Designing a minibinder against actin-related protein 2/3 complex subunit 5-B

The target was actin-related protein 2/3 complex subunit 5-B: MAKNTLSSRFRKVDIDEYDENKFVDDQLQEEPAEPQGPDEAEVDSLIRQGELLRAFQSALRNSPVNSKNQVAKERTQAIVLKVLTSFKSNEIEKAVNTLDPNGIDLLMKYIYKGFEKPTENSSAILLQWHEKAFVIGGLGSIVRVLTSRKTV

The starting design was a 78-residue helical minibinder: SSNSESEEEEMELLLEVLIDLAEMLVENMKRDGGEDPEEVVEIFLSYAERIVDEVGMGEYKEEIVSIIKEIMYILLNQ

Modelled complex:
């Protein structure tokens, strides 16, 4: 009874029909270094200073989307989640409003990954982030996250 | 086609999204064991009410929340 609900139908649509990265790769002259993730020391320093909006923006820079480097992905997920859980409820909307549409989609990817691999007591704050991102990105942002092959 | 049928399709998709989230939260709770199940249900139902209102589906709110609550308690009893 547990996992044969509607959500397993979304997961079955994990298909190869659409390679979002294919269109971009035609143009590369010199992009040898893959993004290695944000500057963790910078993010940690900003958190300690209480500069949470700047920490948030810094944590989302250089995201290793579609990277082969699983260590960089795991480090980035951890630091992003640390930033998200540092916010108070009334501060989240302002942070989400700093993002452009690509930023909303990126944030949503981290939120969903956070739901899949939670840390202690992260569910409540992740729901609040999801709410504010969802209000802006709509159902389309969720569909794109669930079907995207470019993972964080 | 772009009237009540389209609104009904959008509501069904919203419900599917909310159910998927509820399942993930219940699964997390069963794995970690650190969160109070009743508190998580209350938090999620409150979230679901807000999201339904924010997207303009308030007339479906009672039905959506009732469905989500029932599903979450079924999953918790497994």
């Amino acid at each position: 009874m547990a996992k044969n609900t509607l959500s397993s139908r979304f997961r079955k649509v994990d298909i190869d029909e659409y390679d979002e990265n294919k269109f971009v790769d035609d143009q590369l002259q010199e992009e040898p270094a893959e993004p290695q993730g944000p500057d963790e020391a910078e993010v940690d320093s900003l958190i300690r200073q209480g500069e949470l909006l700047r920490a948030f923006q810094s944590a989302l820079r250089n995201s290793p989307v579609n990277s082969k480097n699983q260590v960089a992905k795991e480090r980035t997920q951890a630091i992003v989640l640390k930033v998200l859980t540092s916010f108070k409820s009334n501060e989240i909307e302002k942070a989400v409003n700093t993002l452009d549409p690509n930023g909303i989609d990126l944030l949503m990817k981290y939120i969903y990954k956070g739901f899949e691999k939670p840390t202690e007591n992260s569910s409540a704050i992740l729901l609040q982030w999801h709410e504010k991102a969802f209000v802006i990105g709509g159902l389309g942002s969720i569909v794109r996250v669930l079907t995207s092959r470019k993972t964080v | 086609s772009s009237n009540s049928e389209s609104e009904e399709e959008e509501m069904e998709l919203l419900l599917e999204v909310l159910i998927d989230l509820a399942e993930m939260l219940v699964e997390n709770m069963k794995r970690d064991g650190g969160e109070d199940p009743e508190e998580v249900v209350e938090i999620f139902l409150s979230y679901a009410e807000r999201i339904v209102d924010e997207v303009g589906m308030g007339e479906y709110k009672e039905e959506i929340v009732s469905i989500i609550k029932e599903i979450m308690y079924i999953l918790l009893n497994q």

The binder's first two helices lay across a largely hydrophobic surface that included target Tyr112, Phe115, Leu127, Phe134 and Leu139, with polar His130 and Glu131 among them and a target loop, Pro118 to Asn121, at one edge. All structures and outcomes here are model predictions, and experiments might tell a different story.

Trial 1 was Leu21Tyr/Glu23Val/Asn28Thr, in the binder's first helix. Leu21 had nestled against target Tyr112, Phe115 and His130, while Glu23 hydrogen-bonded to target Ser7, and Asn28 to the backbone of target Phe115. By the model's reckoning, the variant was a far weaker binder than the start. It could not be placed reliably, perhaps because tyrosine crowded the aromatic cluster or because hydrogen bonds were sacrificed.

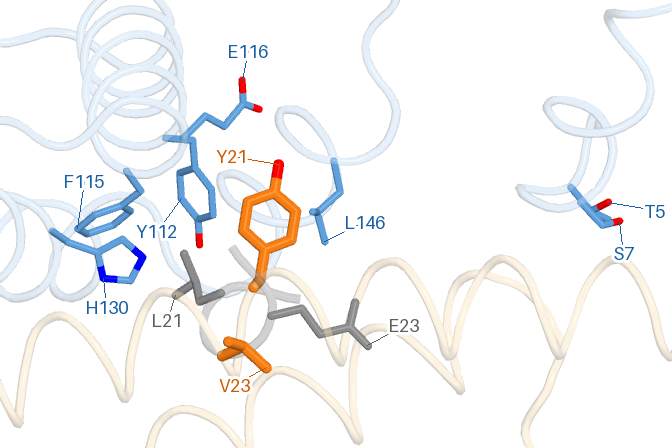
Leu21Tyr/Glu23Val near target Ser7, Tyr112, Phe115 and His130, with old side chains gray, new ones orange and target residues blue. Throughout, dashed lines are the polar contacts of just the one model drawn; some don't hold up in repeat predictions, and the text doesn't count them.

Trial 2 was Leu13Tyr/Met24Ala/Glu35Asp. In the first helix, Leu13 had touched target Leu139, and Met24 target Tyr112 and Phe115; the binder's loop residue Glu35 grazed target Asn121. Relative to the running best, this variant probably bound much worse. Its position was uncertain, but shrinking methionine may have uncovered the target's aromatic rings.

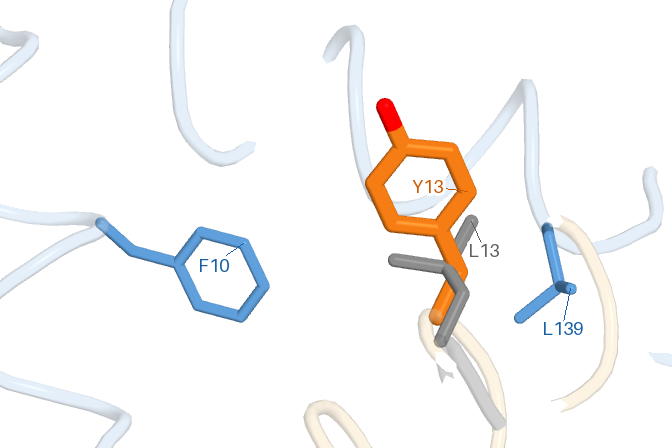
Leu13Tyr, overlaid on the earlier pose, with target Phe10 and Leu139.

Trial 3 was Asp32Ser/Val55Gln. Asp32, in the first helix, had no lasting partner, while Val55, in the second, rested on target Phe134. Benchmarked against the running best, the variant ranked higher for predicted binding and was carried forward. Ser32 still had no lasting partner and Gln55 met the same ring, so the contacts left the gain unexplained.

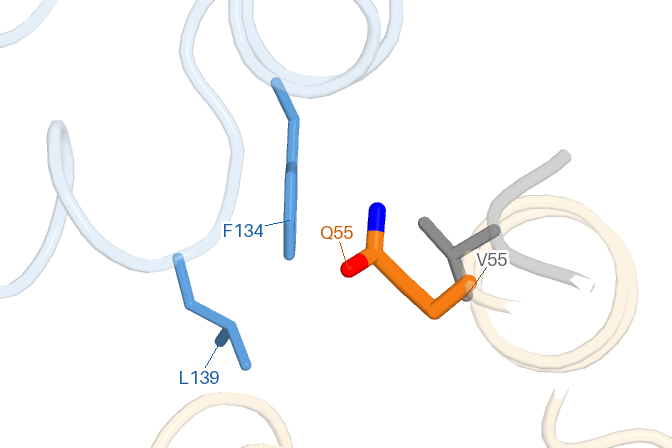
Val55Gln with target Phe134 and Leu139.

Trial 4, Gly34Thr, changed a binder loop residue that had made no regular contact. If this replacement were made, binding would probably improve, and the variant became the running best. Thr34 hydrogen-bonded to the backbone of target Pro118 and leaned on target Thr119, while binder Ile43 reached target Ala124. Threonine, with its hydroxyl and lower flexibility, likely helped fasten loop to loop.

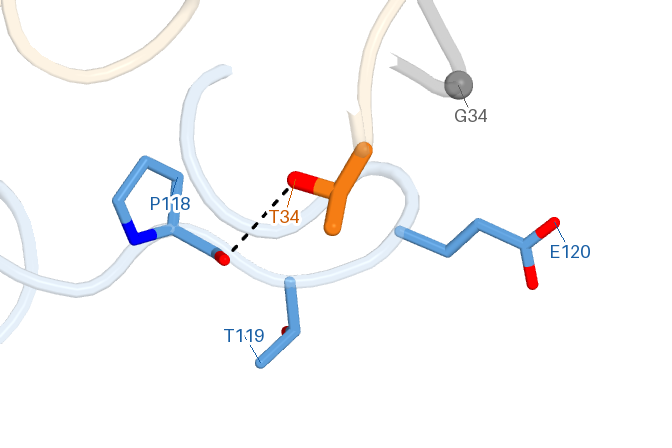
Gly34Thr with target Pro118, Thr119 and Glu120.

Trial 5 was Leu25Ile, in the first helix, where leucine had touched target Phe115 and Leu127. The model judged it a weaker binder than the running best. Isoleucine kept both partners, so the contacts offered no explanation.

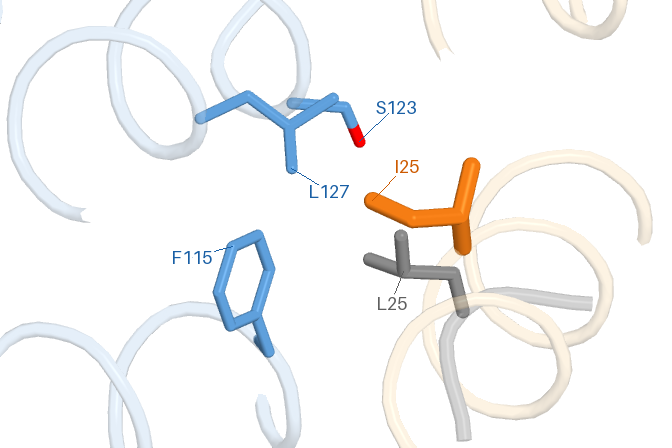
Leu25Ile with target Phe115, Ser123 and Leu127.

Trial 6 was Leu13Ile/Phe44Ile/Glu54Arg. Leu13 had met target Leu139 and Val143; in the second helix, Phe44 covered target Leu127, and Glu54 lay against target Val135 and the like-charged Glu131. Relative to the running best, the variant probably bound far worse. Arg54 formed a salt bridge with target Glu131 but approached positive target Lys132. Ile44 let go of the target, and binder Leu14, Glu35 and Ile43 also lost contacts, which likely outweighed the new bridge.

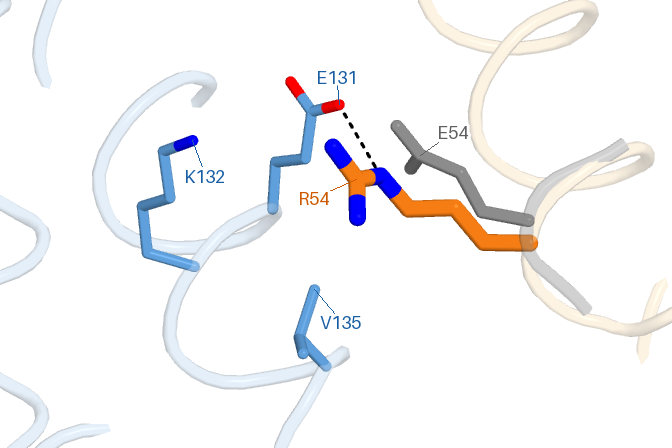
Glu54Arg with target Glu131, Lys132 and Val135, the old binder overlaid on the new pose.

Trial 7 was Glu35Asp alone. By then, binder Glu35 was hydrogen-bonding to the backbone and side chain of target Ser123. Against the running best, the variant ranked lower for predicted binding. Asp35 merely brushed target Asn121. With the same charge but one carbon fewer, it seemed to lack the reach.

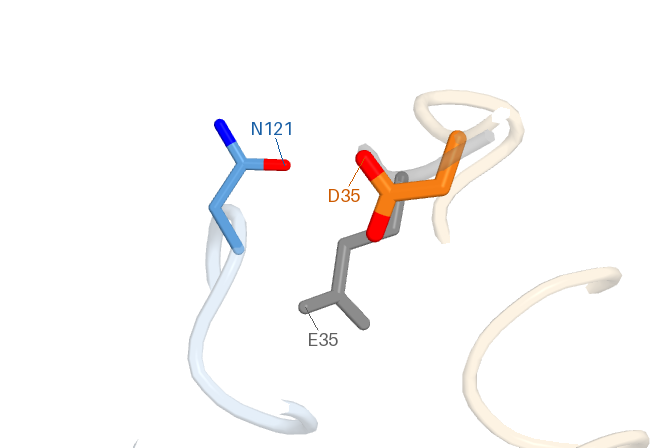
Glu35Asp with target Asn121, the old binder overlaid on the new pose.

Trial 8 was Glu10Asp/Leu13Lys/Phe44Leu. First-helix Glu10 had skimmed target Leu139, Leu13 had touched target Leu139 and Val143, and Phe44 target Leu127. With these replacements, binding would probably be compromised. Asp10 and Leu44 kept their partners, but Lys13 lost target Val143 and binder Leu14 lost target Leu139. A charge on this oily patch may have contributed.

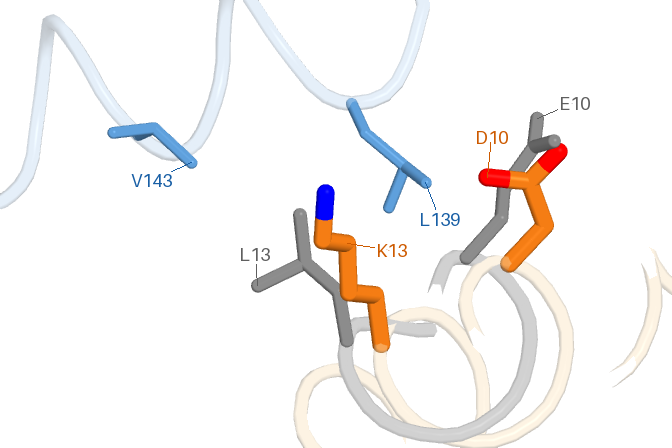
Glu10Asp/Leu13Lys with target Leu139 and Val143.

Trial 9 was Leu25Ile/Val40Phe/Leu75Ala. Leu25 had touched target Phe115 and Leu127; neither Val40, in the second helix, nor Leu75, in the third, consistently met the target. By the model's reckoning, this was a stronger binder, and all three replacements were kept. Phe40 settled against target Ser123 and Leu127, Ile25 retained only target Phe115, and binder Glu35 gained target Asn121, though some second-helix contacts slipped. The new ring plausibly filled a gap, but it was never tested alone.

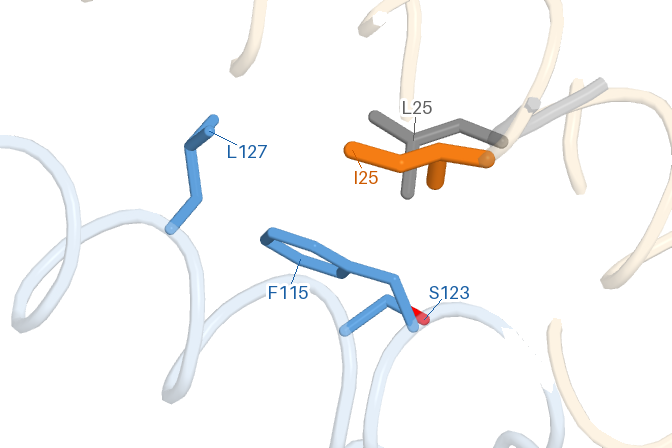
Leu25Ile with target Phe115, Ser123 and Leu127.

Trial 10 was Ile25Lys/Ile43Leu/Tyr47Lys. Ile25 had rested on target Phe115. In the second helix, Ile43 grazed target Ala124 and Leu127, and Tyr47 lay over target Leu127 and Glu131 while hydrogen-bonding to target His130. Relative to the running best, the variant probably bound far worse. No dependable binding arrangement emerged; burying lysines in place of hydrophobic and aromatic groups was likely costly.

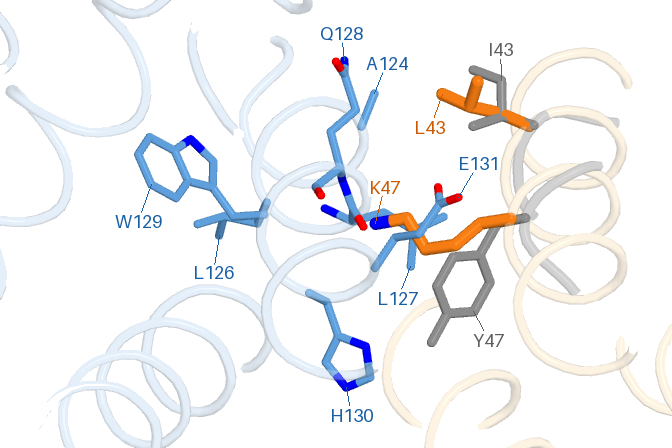
Ile43Leu/Tyr47Lys, overlaid on the earlier pose, with target Ala124, Leu127, His130 and Glu131.

Trial 11 was Thr34Ile/Phe40Trp. Thr34 had held target Pro118 and Thr119, and Phe40 target Ser123 and Leu127. Benchmarked against the running best, the variant ranked far lower for predicted binding. Ile34 disengaged, Trp40 met target Ser123 and Ala124, and binder Ser32 and Glu35 lost contacts with the target loop. The missing hydroxyl, the bulkier ring or both may have loosened this edge.

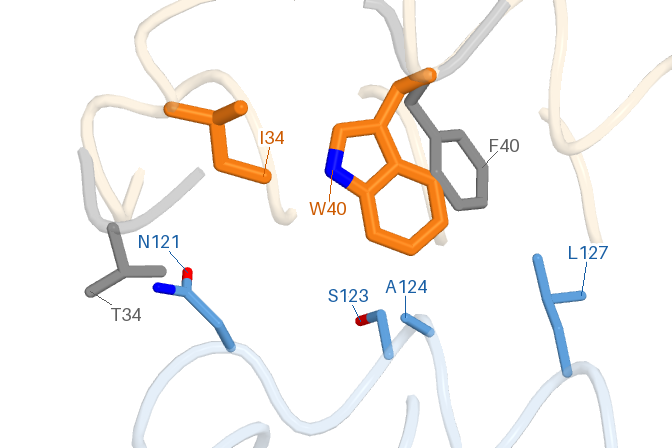
Thr34Ile/Phe40Trp with target Asn121, Ser123, Ala124 and Leu127, the old binder overlaid on the new pose.

Trial 12 was Leu14Asp/Phe44Ile/Gln55Arg. First-helix Leu14 had touched target Phe134 and Leu139, Phe44 target Leu127, and Gln55 target Phe134. If these replacements were made, binding would probably be severely compromised. The model found no convincing placement. Aspartate against a hydrophobic surface was one suspect, although Phe44Ile had also featured in trial 6.

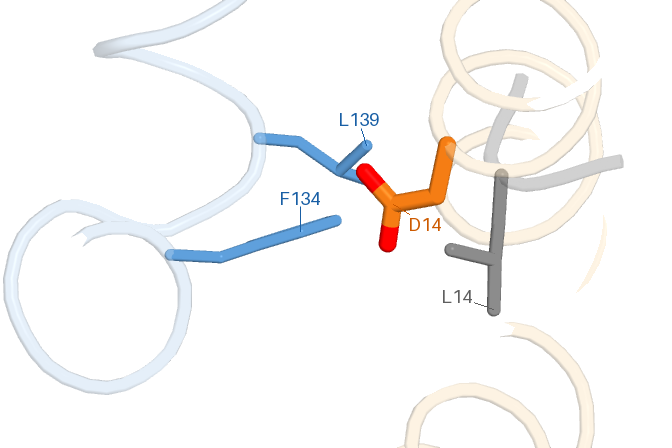
Leu14Asp, overlaid on the earlier pose, with target Phe134 and Leu139.

Trial 13 was Leu13Phe/Ile51Met. Leu13 had touched target Leu139, and second-helix Ile51 target Glu131 and Phe134. The model rated the variant a weaker binder than the running best. Both positions kept their partners and Phe13 added target Val143, but binder Leu14 and Val17 came away from target Leu139, and Leu14 from target Phe134 too. The longer side chains may have propped their neighbors off the surface.

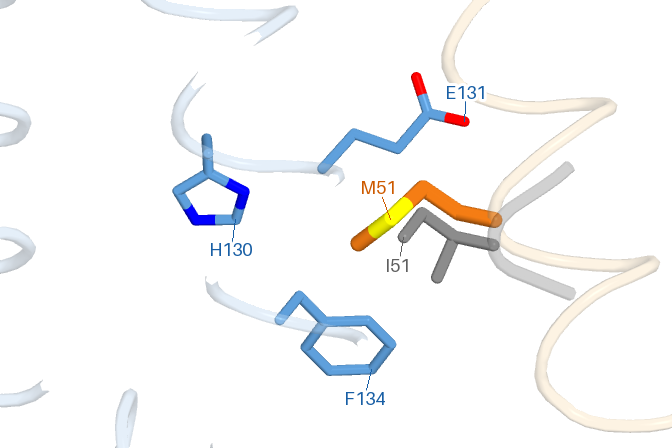
Ile51Met with target His130, Glu131 and Phe134.

Trial 14 was Glu7Arg/Gln55His. Glu7, in the first helix, had no stable contact, and Gln55 lay on target Phe134. Relative to the running best, the variant probably bound about the same, and it was not kept. Arg7 stayed free, while His55 and now binder Val17 touched target Phe134, suggesting some latitude around that ring.

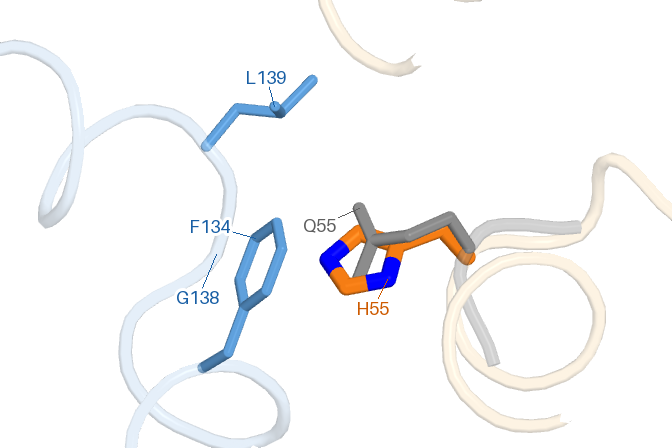
Gln55His with target Phe134, Gly138 and Leu139.

Trial 15, Leu13Ala/Ile51Val, shortened the leucine facing target Leu139 and the isoleucine facing target Glu131 and Phe134. For predicted binding, it ranked about equally with the running best, which stayed. Val51 kept both partners, whereas Ala13 only grazed target Leu139 and binder Leu14 lost it. New contacts from binder Ile43 and Glu54 may have compensated.

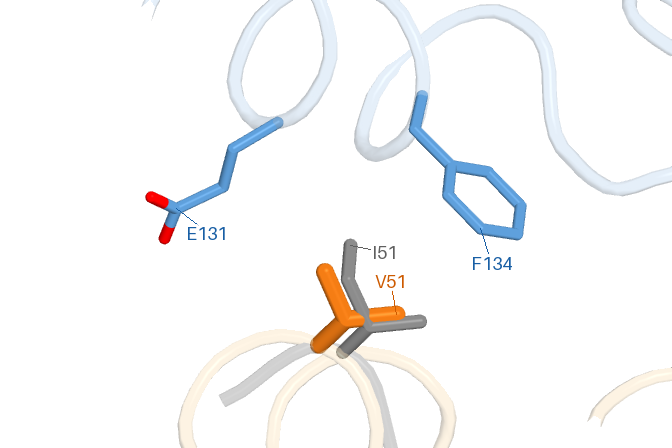
Ile51Val with target Glu131 and Phe134.

Trial 16 was Glu10Lys/Ile25Val/Ile74Arg. Glu10 had brushed target Leu139, Ile25 touched target Phe115, and third-helix Ile74 had no regular target partner. With these replacements, binding would probably be about unchanged, so the running best stood. Lys10 lay against target Leu139, Val25 kept target Phe115, and Arg74 stayed clear. Valine apparently sufficed here.

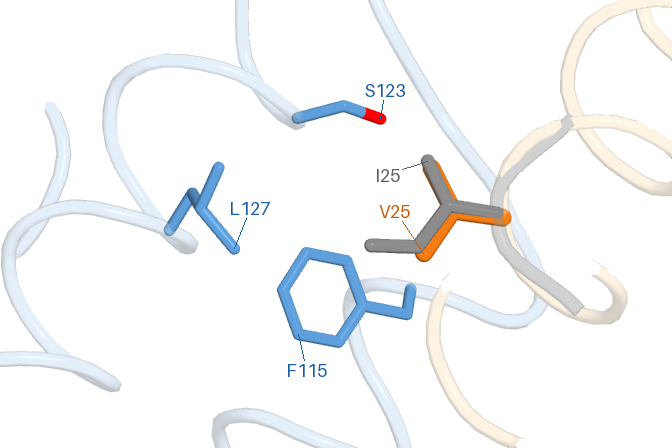
Ile25Val with target Phe115, Ser123 and Leu127.

Trial 17 was Glu35Asp, with binder Glu35 now hydrogen-bonding to the backbone of target Asn121, Ser122 and Ser123, and to the Ser123 hydroxyl. By the model's reckoning, the variant was a weaker binder than the running best. Asp35 held no lasting contact, and binder Leu21, Asn28 and Ser32 lost some packing. As in trial 7, the shorter side chain seemed unable to span the gap.

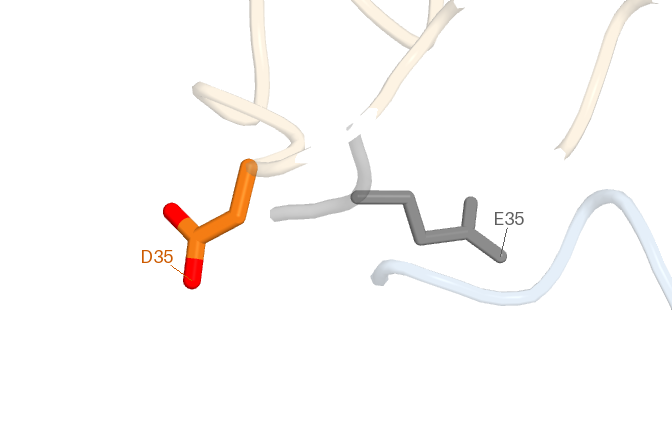
Glu35Asp, with the old binder overlaid on the new pose.

The overall best came from trial 9, carried Leu25Ile/Asp32Ser/Gly34Thr/Val40Phe/Val55Gln/Leu75Ala, and was predicted to bind far better than the start: SSNSESEEEEMELLLEVLIDLAEMIVENMKRSGTEDPEEFVEIFLSYAERIVDEQGMGEYKEEIVSIIKEIMYIALNQ

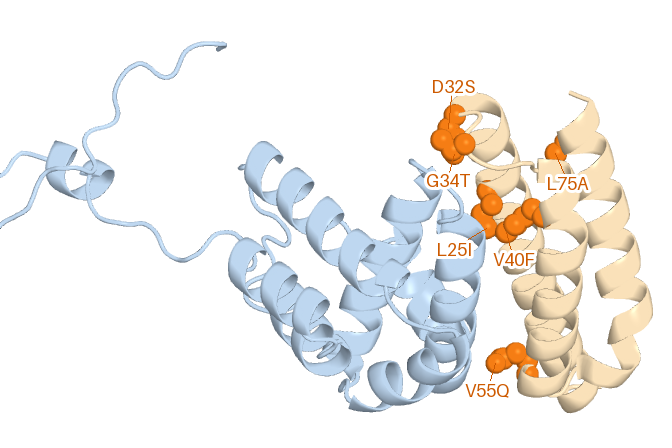
The whole final complex, target pale blue and binder pale orange, with side chains that differ from the start as orange spheres.

So what did this target want? The predictions favored a hydrophobic binder face: Leu14 and Val17 on the patch formed by target Phe134, Leu139 and Ile142; Leu21, Met24 and an aliphatic residue at 25 around target Phe115; and Phe40, Phe44 and Tyr47 over target Leu127. Binder Tyr47 also hydrogen-bonded to target His130, and binder Arg50 paired with target Glu131, though that arginine was never varied. The clearest evidence, from single replacements, favored a polar grip on the target loop and the adjoining helix, with threonine at binder position 34 and the full reach of glutamate at 35.

Binder positions 13 and 51 tolerated smaller side chains together, and 55 accepted glutamine or histidine. The predictions argued against shortening Glu35 and, less certainly because the replacements came in groups, against charges at binder positions 14, 25 and 47, extra bulk at 13, 21 and 40, and losing the ring at 44.